The target is a methylated-DNA-protein-cysteine methyltransferase related protein from Gammaproteobacteria, or possibly one domain of it: MMASQEFTEKTWAVVASVPPGRVMAYGQVAKMAGFAGYARQVGAVLKAMPEETTLPWHRIVNASGGLSFPVGSEAYTRQRERLEREGVIFSANKIPKSLFWQPLF

The starting binder is a nanobody, numbered sequentially along its chain rather than by an antibody scheme: QVQLVESGGGSVQAGGSLRLSCAASGNISSFLVMGWFRQGPGKEREGVASILTAVGETYYTDSVKGRFTISQDNAKNTIYLQMNSLKPEDTAMYFCAGLRPRLSPTQPNSGEYYWGRGTQVTVSS

Backbone model:
Amino acid sequence: MMASQEFTEKTWAVVASVPPGRVMAYGQVAKMAGFAGYARQVGAVLKAMPEETTLPWHRIVNASGGLSFPVGSEAYTRQRERLEREGVIFSANKIPKSLFWQPLF
Amino acid sequence: QVQLVESGGGSVQAGGSLRLSCAASGNISSFLVMGWFRQGPGKEREGVASILTAVGETYYTDSVKGRFTISQDNAKNTIYLQMNSLKPEDTAMYFCAGLRPRLSPTQPNSGEYYWGRGTQVTVSS
């Protein structure tokens, strides 16, 4: 109960803070939320969001810079297109570390 | 509502030091991240330093690394910015900010940080 609701609200706030053109790793989201090591649980929160969400879940990616969907899948393509519209550049299906958002900037 | 109040600004010669304080009216552990931003004359506001309040991990913009140190004192509900080796280009209004948990995934994205009113730092050559 406490971890589920508290974690969810903190995760939402961290995700909302990621600006267009930048991304953040699931593990960094969890750490900023105060729950280091909960990267999979961040993914679960993002998957459970309603369709009308205002949260930029598309800006949350793997630490490698890869997306969580298979290359070529519909979901991969949708997320990549949203990121590209925001100015994110992919190299070999990965987002460069220079585009990873720090909790300051 | 939690309020953030900065203090410690002032005028100093280049090479000098200042320590800024940001006191929260509530518990600073309710913020996920706290930090300092600054806005110089005719410039965009920029991030300076931040701290993850639960774990104490810190981040700095490149231009202040090695010169500025952010810290927190939970007993005093305060974060600090120790500014050493100050340069004229550090002249700015300095703002304290904090990120709080969000109650809904569908609320408008209108800015995630709570902001103080700022404190002026002037560094003369």

The site combines a helical face of the target, including Trp12, Ala13 and Ala16, with a second helical stretch bearing Gln28, Lys31 and Met32, a loop around Thr54, and the tail from Pro103 to Phe105. At the start, the nanobody's CDR3 loop lies across the helical face and the Thr54 loop, while CDR2 meets the second stretch and the tail. Nothing here is measured: all structures and effects on binding are computed. Each design mutates the current lead, the best binder so far, and is compared with it.

The first design changes tyrosine 113 to arginine in CDR3, and predicted binding is improved. The tyrosine has no lasting contact, whereas the arginine rests against the target's Phe105 and hydrogen-bonds to its backbone. A long, flexible hydrogen-bond donor seems well suited to this tail. Binder Ala97 also reaches Phe105, although two backbone hydrogen bonds with the target's Thr54 are lost. Arg113 is carried forward.

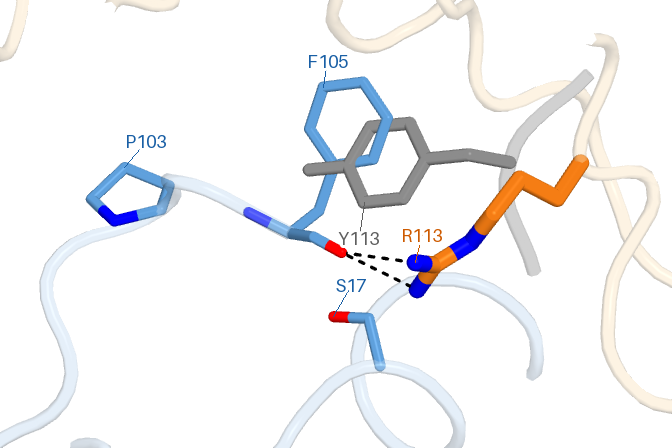
Tyrosine 113 (old side chain, gray) to arginine (new, orange), with target Ser17, Pro103 and Phe105 (blue). Here and below, any dashes link polar atoms that lie close in one sampled model; the text counts only contacts that most of the models share.

Changing glycine 98 to methionine, also in CDR3, weakens the modelled interaction. The glycine grazes the target's Phe105, but the methionine finds no stable partner. The bonds to target Thr54 return, while binder Leu99 loses target Ala13, so the added bulk may disturb the loop. Gly98 stays.

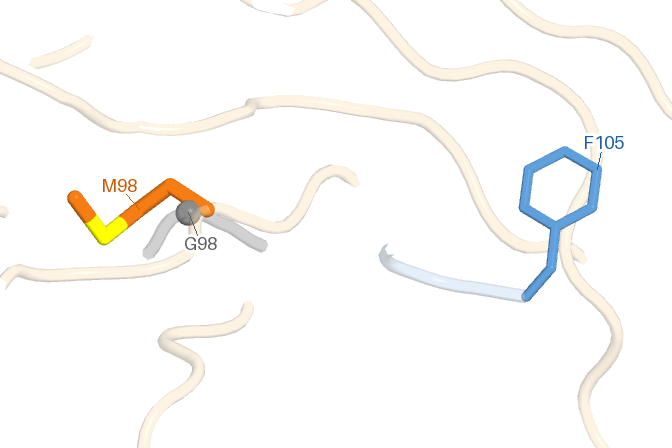
Glycine 98 to methionine, with target Phe105.

With glutamate 57 to arginine in CDR2, predicted binding is sharply reduced. The glutamate forms a salt bridge with the target's Lys31, and the variant cannot be placed reliably on the target. Facing the lysine with another positive charge is a plausible cause.

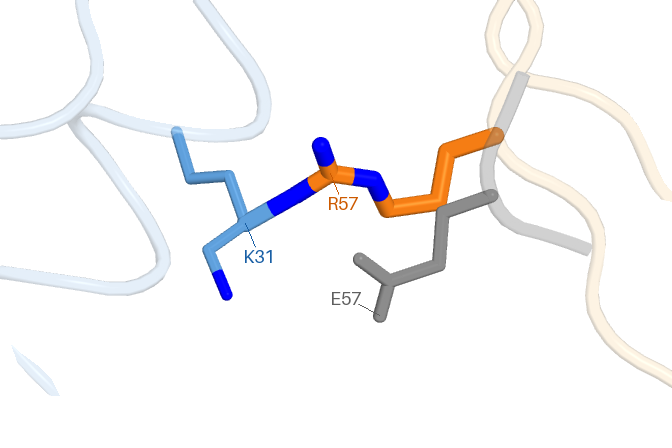
Glutamate 57 to arginine, with target Lys31.

The next design pairs leucine 52 to aspartate in CDR2 with alanine 97 to glycine in CDR3, and is far inferior by the score. In the current lead, Leu52 lies against target Lys31, Met32 and Pro103, and Ala97 against Phe105. The variant has no dependable binding geometry. Putting a charge on a largely nonpolar patch could be costly, as could losing a methyl group, but the two effects cannot be separated.

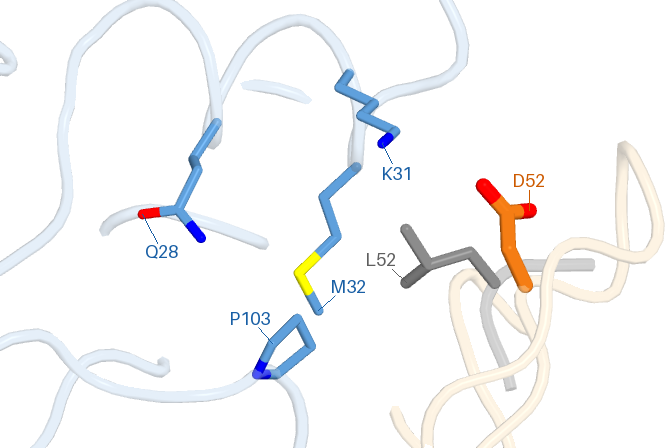
Leucine 52 to aspartate, with target Gln28, Lys31, Met32 and Pro103.

Glutamate 57 to tryptophan makes the modelled interaction much weaker and leaves the binder's placement uncertain. An indole ring can lie along a lysine side chain, but it cannot reproduce the salt bridge with target Lys31.

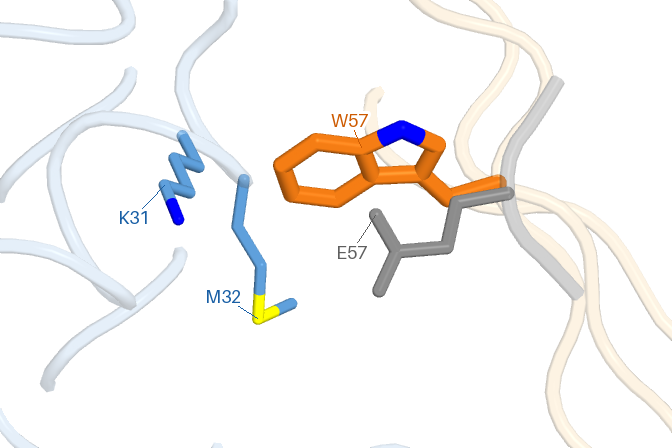
Glutamate 57 to tryptophan, with target Lys31 and Met32.

When the mutation is glycine 111 to isoleucine in CDR3, the modelled interaction gets stronger. The glycine has no persistent contact, while the isoleucine covers the target's Ala13 and Ser17, small residues that leave room for a branched hydrophobic group. The binder also shifts: its Leu32 trades target Lys10 for Ala13, Val14 and Met32, and its Val33 and Ala97 leave target Phe105. The gain may reflect both the new packing and this reseating. This design becomes the current lead.

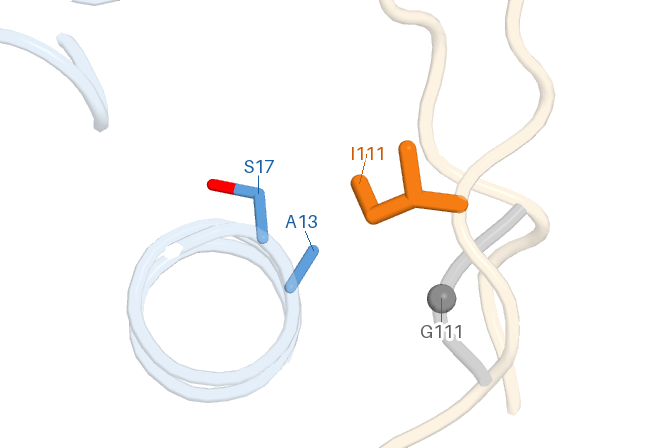
Glycine 111 to isoleucine, with target Ala13 and Ser17.

Proline 108 to glycine in CDR3 leaves predicted binding essentially unchanged. The proline touches the target's Trp12 and the glycine does not, suggesting that this contact contributes little. The current lead keeps Pro108.

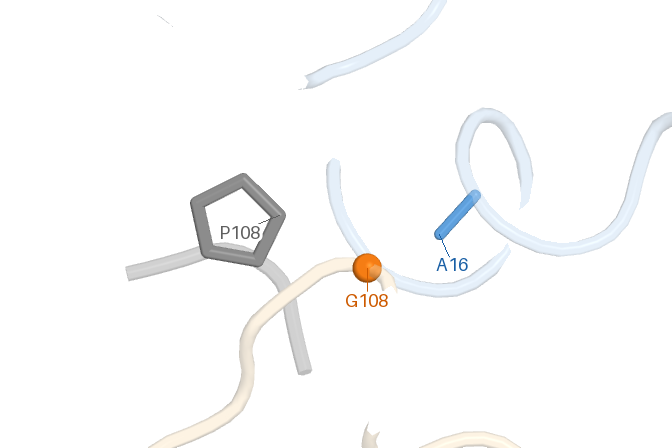
Proline 108 to glycine, with target Ala16 and the old binder laid onto the new pose.

In CDR1, leucine 32 to tyrosine greatly reduces predicted binding. The leucine sits on a nonpolar patch formed by target Ala13, Val14 and Met32, whereas the tyrosine variant has no convincing docked position. The patch may be unable to accommodate the longer side chain with its polar hydroxyl.

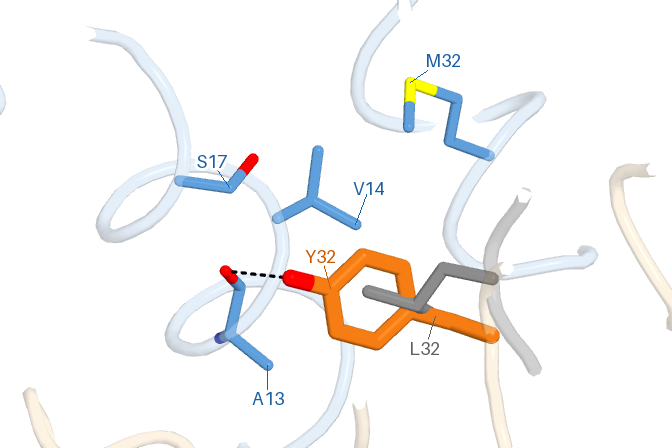
Leucine 32 to tyrosine, with target Ala13, Val14, Ser17 and Met32.

A design with glutamate 57 to alanine is far inferior by the score. In the current lead, the glutamate hydrogen-bonds to target Gln28 as well as lying against Lys31 and pairing with its charge. Alanine can form neither polar interaction, and no reliable complex emerges. Since even a small, neutral replacement fares badly, the loss of the carboxylate is a likely common cause at this position.

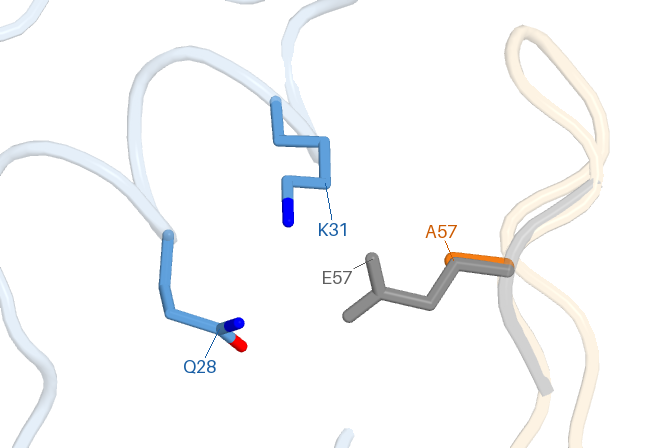
Glutamate 57 to alanine, with target Gln28 and Lys31 and the variant laid onto the earlier design's pose.

After leucine 52 to glycine, the modelled interaction is about as strong as before. Yet the leucine's contacts with target Lys31, Met32 and Pro103 disappear, binder Leu32 leaves target Met32, and Glu57 loses its salt bridge. The contacts do not explain this tolerance, which cautions against attributing the value of Glu57 to the salt bridge alone. Leu52 is retained.

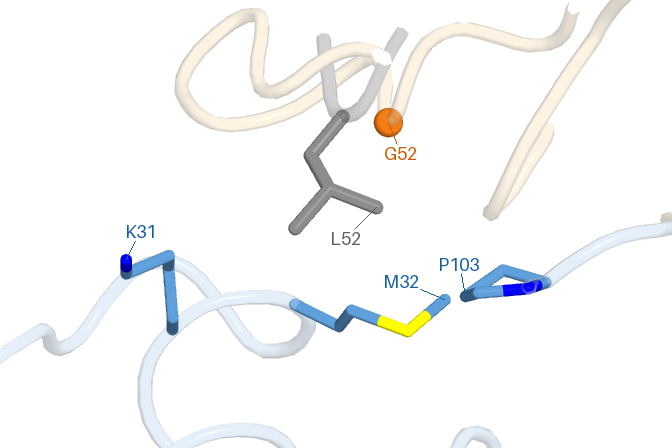
Leucine 52 to glycine, with target Lys31, Met32 and Pro103.

Combining valine 33 to isoleucine in CDR1 with leucine 103 to proline in CDR3 reduces predicted binding by a wide margin. The valine contacts target Met32, Pro103 and Leu104; the isoleucine keeps only Met32 and adds Phe105. The proline gives up the leucine's glancing contact with target Glu9. The binder moves, and although Ala97, Leu99 and Asn109 gain contacts, its Phe37 and Ser50 both lose target Leu104. A poorer fit around the tail may be responsible, but neither mutation can be singled out.

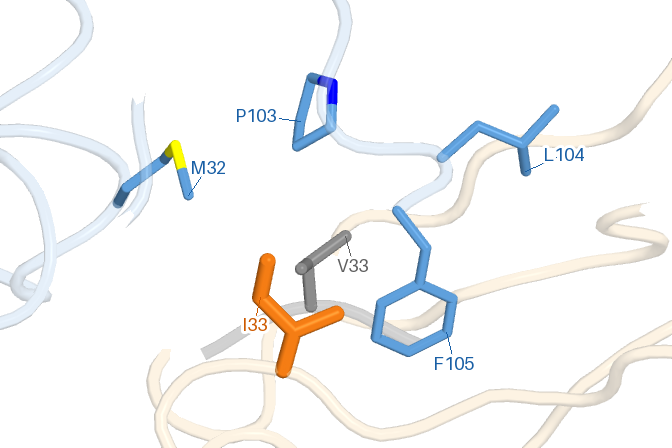
Valine 33 to isoleucine, with target Met32, Pro103, Leu104 and Phe105.

Glutamate 57 to tyrosine, together with proline 105 to phenylalanine in CDR3, gives a much weaker modelled interaction. The glutamate engages target Gln28 and Lys31, while the proline only brushes target Gln5 and Glu9. The variant's position on the target is unresolved. This fits the other replacements of Glu57, though the phenylalanine may contribute.

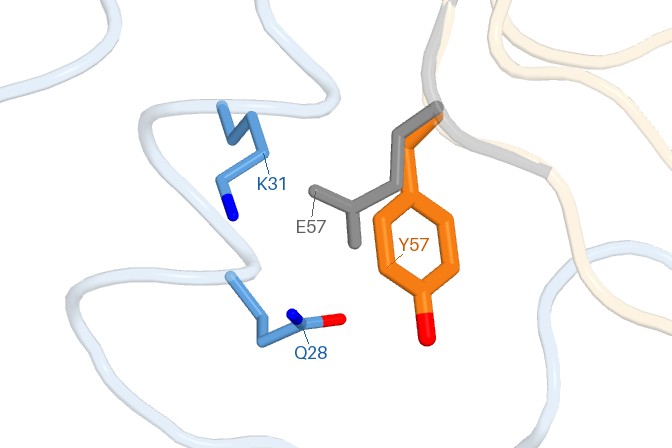
Glutamate 57 to tyrosine, with target Gln28 and Lys31 and the variant laid onto the earlier design's pose.

Two CDR3 mutations, glutamine 107 to leucine and serine 110 to leucine, yield a design that is superior by the score. Gln107 skims the target's Trp12, and its replacement makes no lasting contact. Ser110 has no regular partner, but Leu110 settles against target Trp12 and Ala16. Covering this hydrophobic surface is a plausible source of the gain, although neither mutation is tested alone. Both enter the current lead.

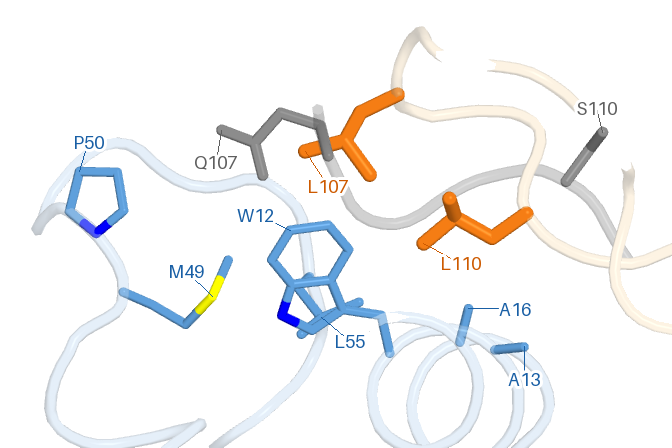
Serine 110 to leucine and glutamine 107 to leucine, with target Trp12, Ala13, Ala16, Met49, Pro50 and Leu55.

Predicted binding holds level with valine 33 to leucine. The leucine keeps target Met32 and Pro103 and exchanges Leu104 for Phe105. Binder Phe37 and Ser50 again lose target Leu104, but Tyr59 picks it up and Gly47 forms a backbone hydrogen bond with target Phe105. The tail seems to find a comparable arrangement, and Val33 stays.

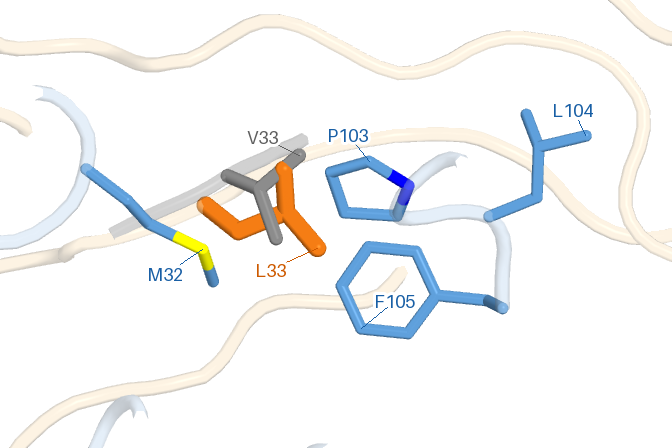
Valine 33 to leucine, with target Met32, Pro103, Leu104 and Phe105.

Leucine 32 to isoleucine makes the modelled interaction far weaker. Both isomers touch target Ala13, Val14 and Met32, but elsewhere binder Ala97 loses target Leu104, and Arg113 loses the hydrogen bond it now makes to that residue's backbone. Branching closer to the main chain may alter how the binder sits, though the local contacts do not account for so large an effect.

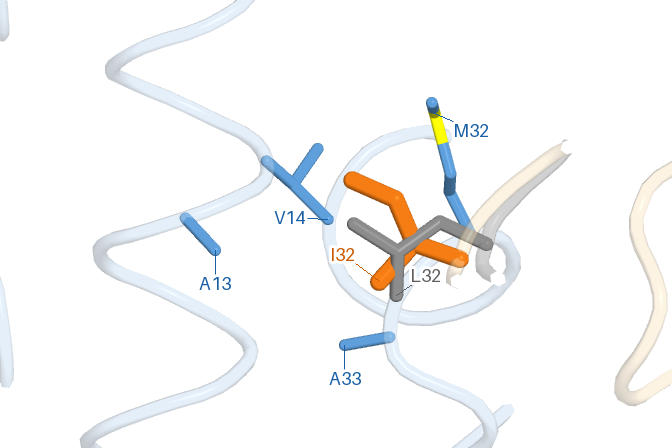
Leucine 32 to isoleucine, with target Ala13, Val14, Met32 and Ala33.

With glycine 35 to glutamate in CDR1, predicted binding falls steeply. The glycine lies just within reach of the target's Leu104, and the variant adopts no trustworthy pose. A charged side chain probably crowds the space that receives this hydrophobic residue.

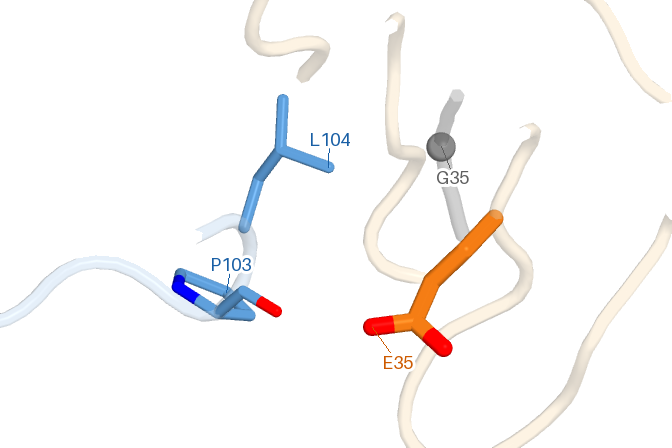
Glycine 35 to glutamate, with target Pro103 and Leu104.

Leucine 32 to phenylalanine is on a par with the current lead by the score. The ring keeps target Ala13, Val14 and Met32 and adds Lys10 and Ala33. Binder Leu110 gains target Ala13, while Pro101 and Ile111 lose it, so gains and losses may cancel. An aromatic ring evidently can fit, which points to the hydroxyl as tyrosine's likely problem. Leu32 is kept.

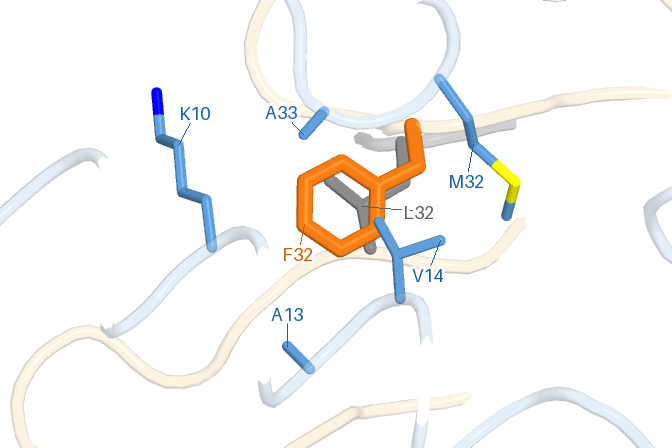
Leucine 32 to phenylalanine, with target Lys10, Ala13, Val14, Met32 and Ala33.

The best design overall carries tyrosine 113 to arginine, glycine 111 to isoleucine, glutamine 107 to leucine and serine 110 to leucine. Its predicted binding is greatly improved over the start, and its interface is modelled with confidence: QVQLVESGGGSVQAGGSLRLSCAASGNISSFLVMGWFRQGPGKEREGVASILTAVGETYYTDSVKGRFTISQDNAKNTIYLQMNSLKPEDTAMYFCAGLRPRLSPTLPNLIERYWGRGTQVTVSS

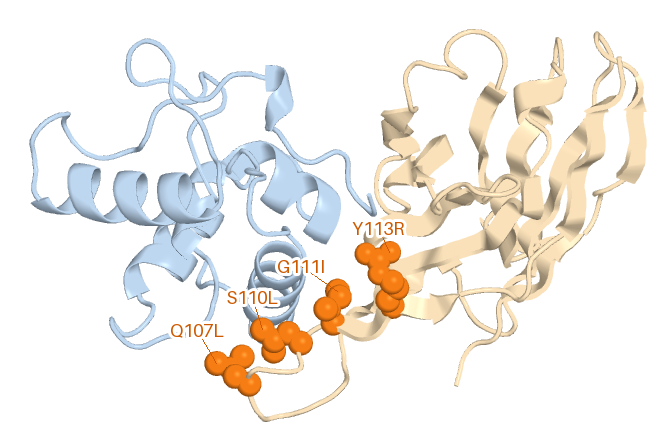
The final complex, with the target pale blue, the binder pale orange and side chains that differ from the start as orange spheres.

The predictions favor a binder that covers the target's helical face with nonpolar side chains: leucine at 110 against Trp12 and Ala16, isoleucine at 111 against Ala13, and leucine or phenylalanine at 32 against Ala13, Val14 and Met32. They favor glutamate at binder position 57, facing target Gln28 and Lys31. The target's tail is held by binder Val33, Phe37, Ser50, Tyr59, Ala97 and Leu99, with Arg113 donating a hydrogen bond to its backbone. Leucine is tolerated at binder position 33, as is glycine at 52 or 108. The changes to avoid, on these predictions, are replacing Glu57, putting tyrosine or isoleucine at 32, and filling the binder's glycine positions near the tail with glutamate at 35 or methionine at 98.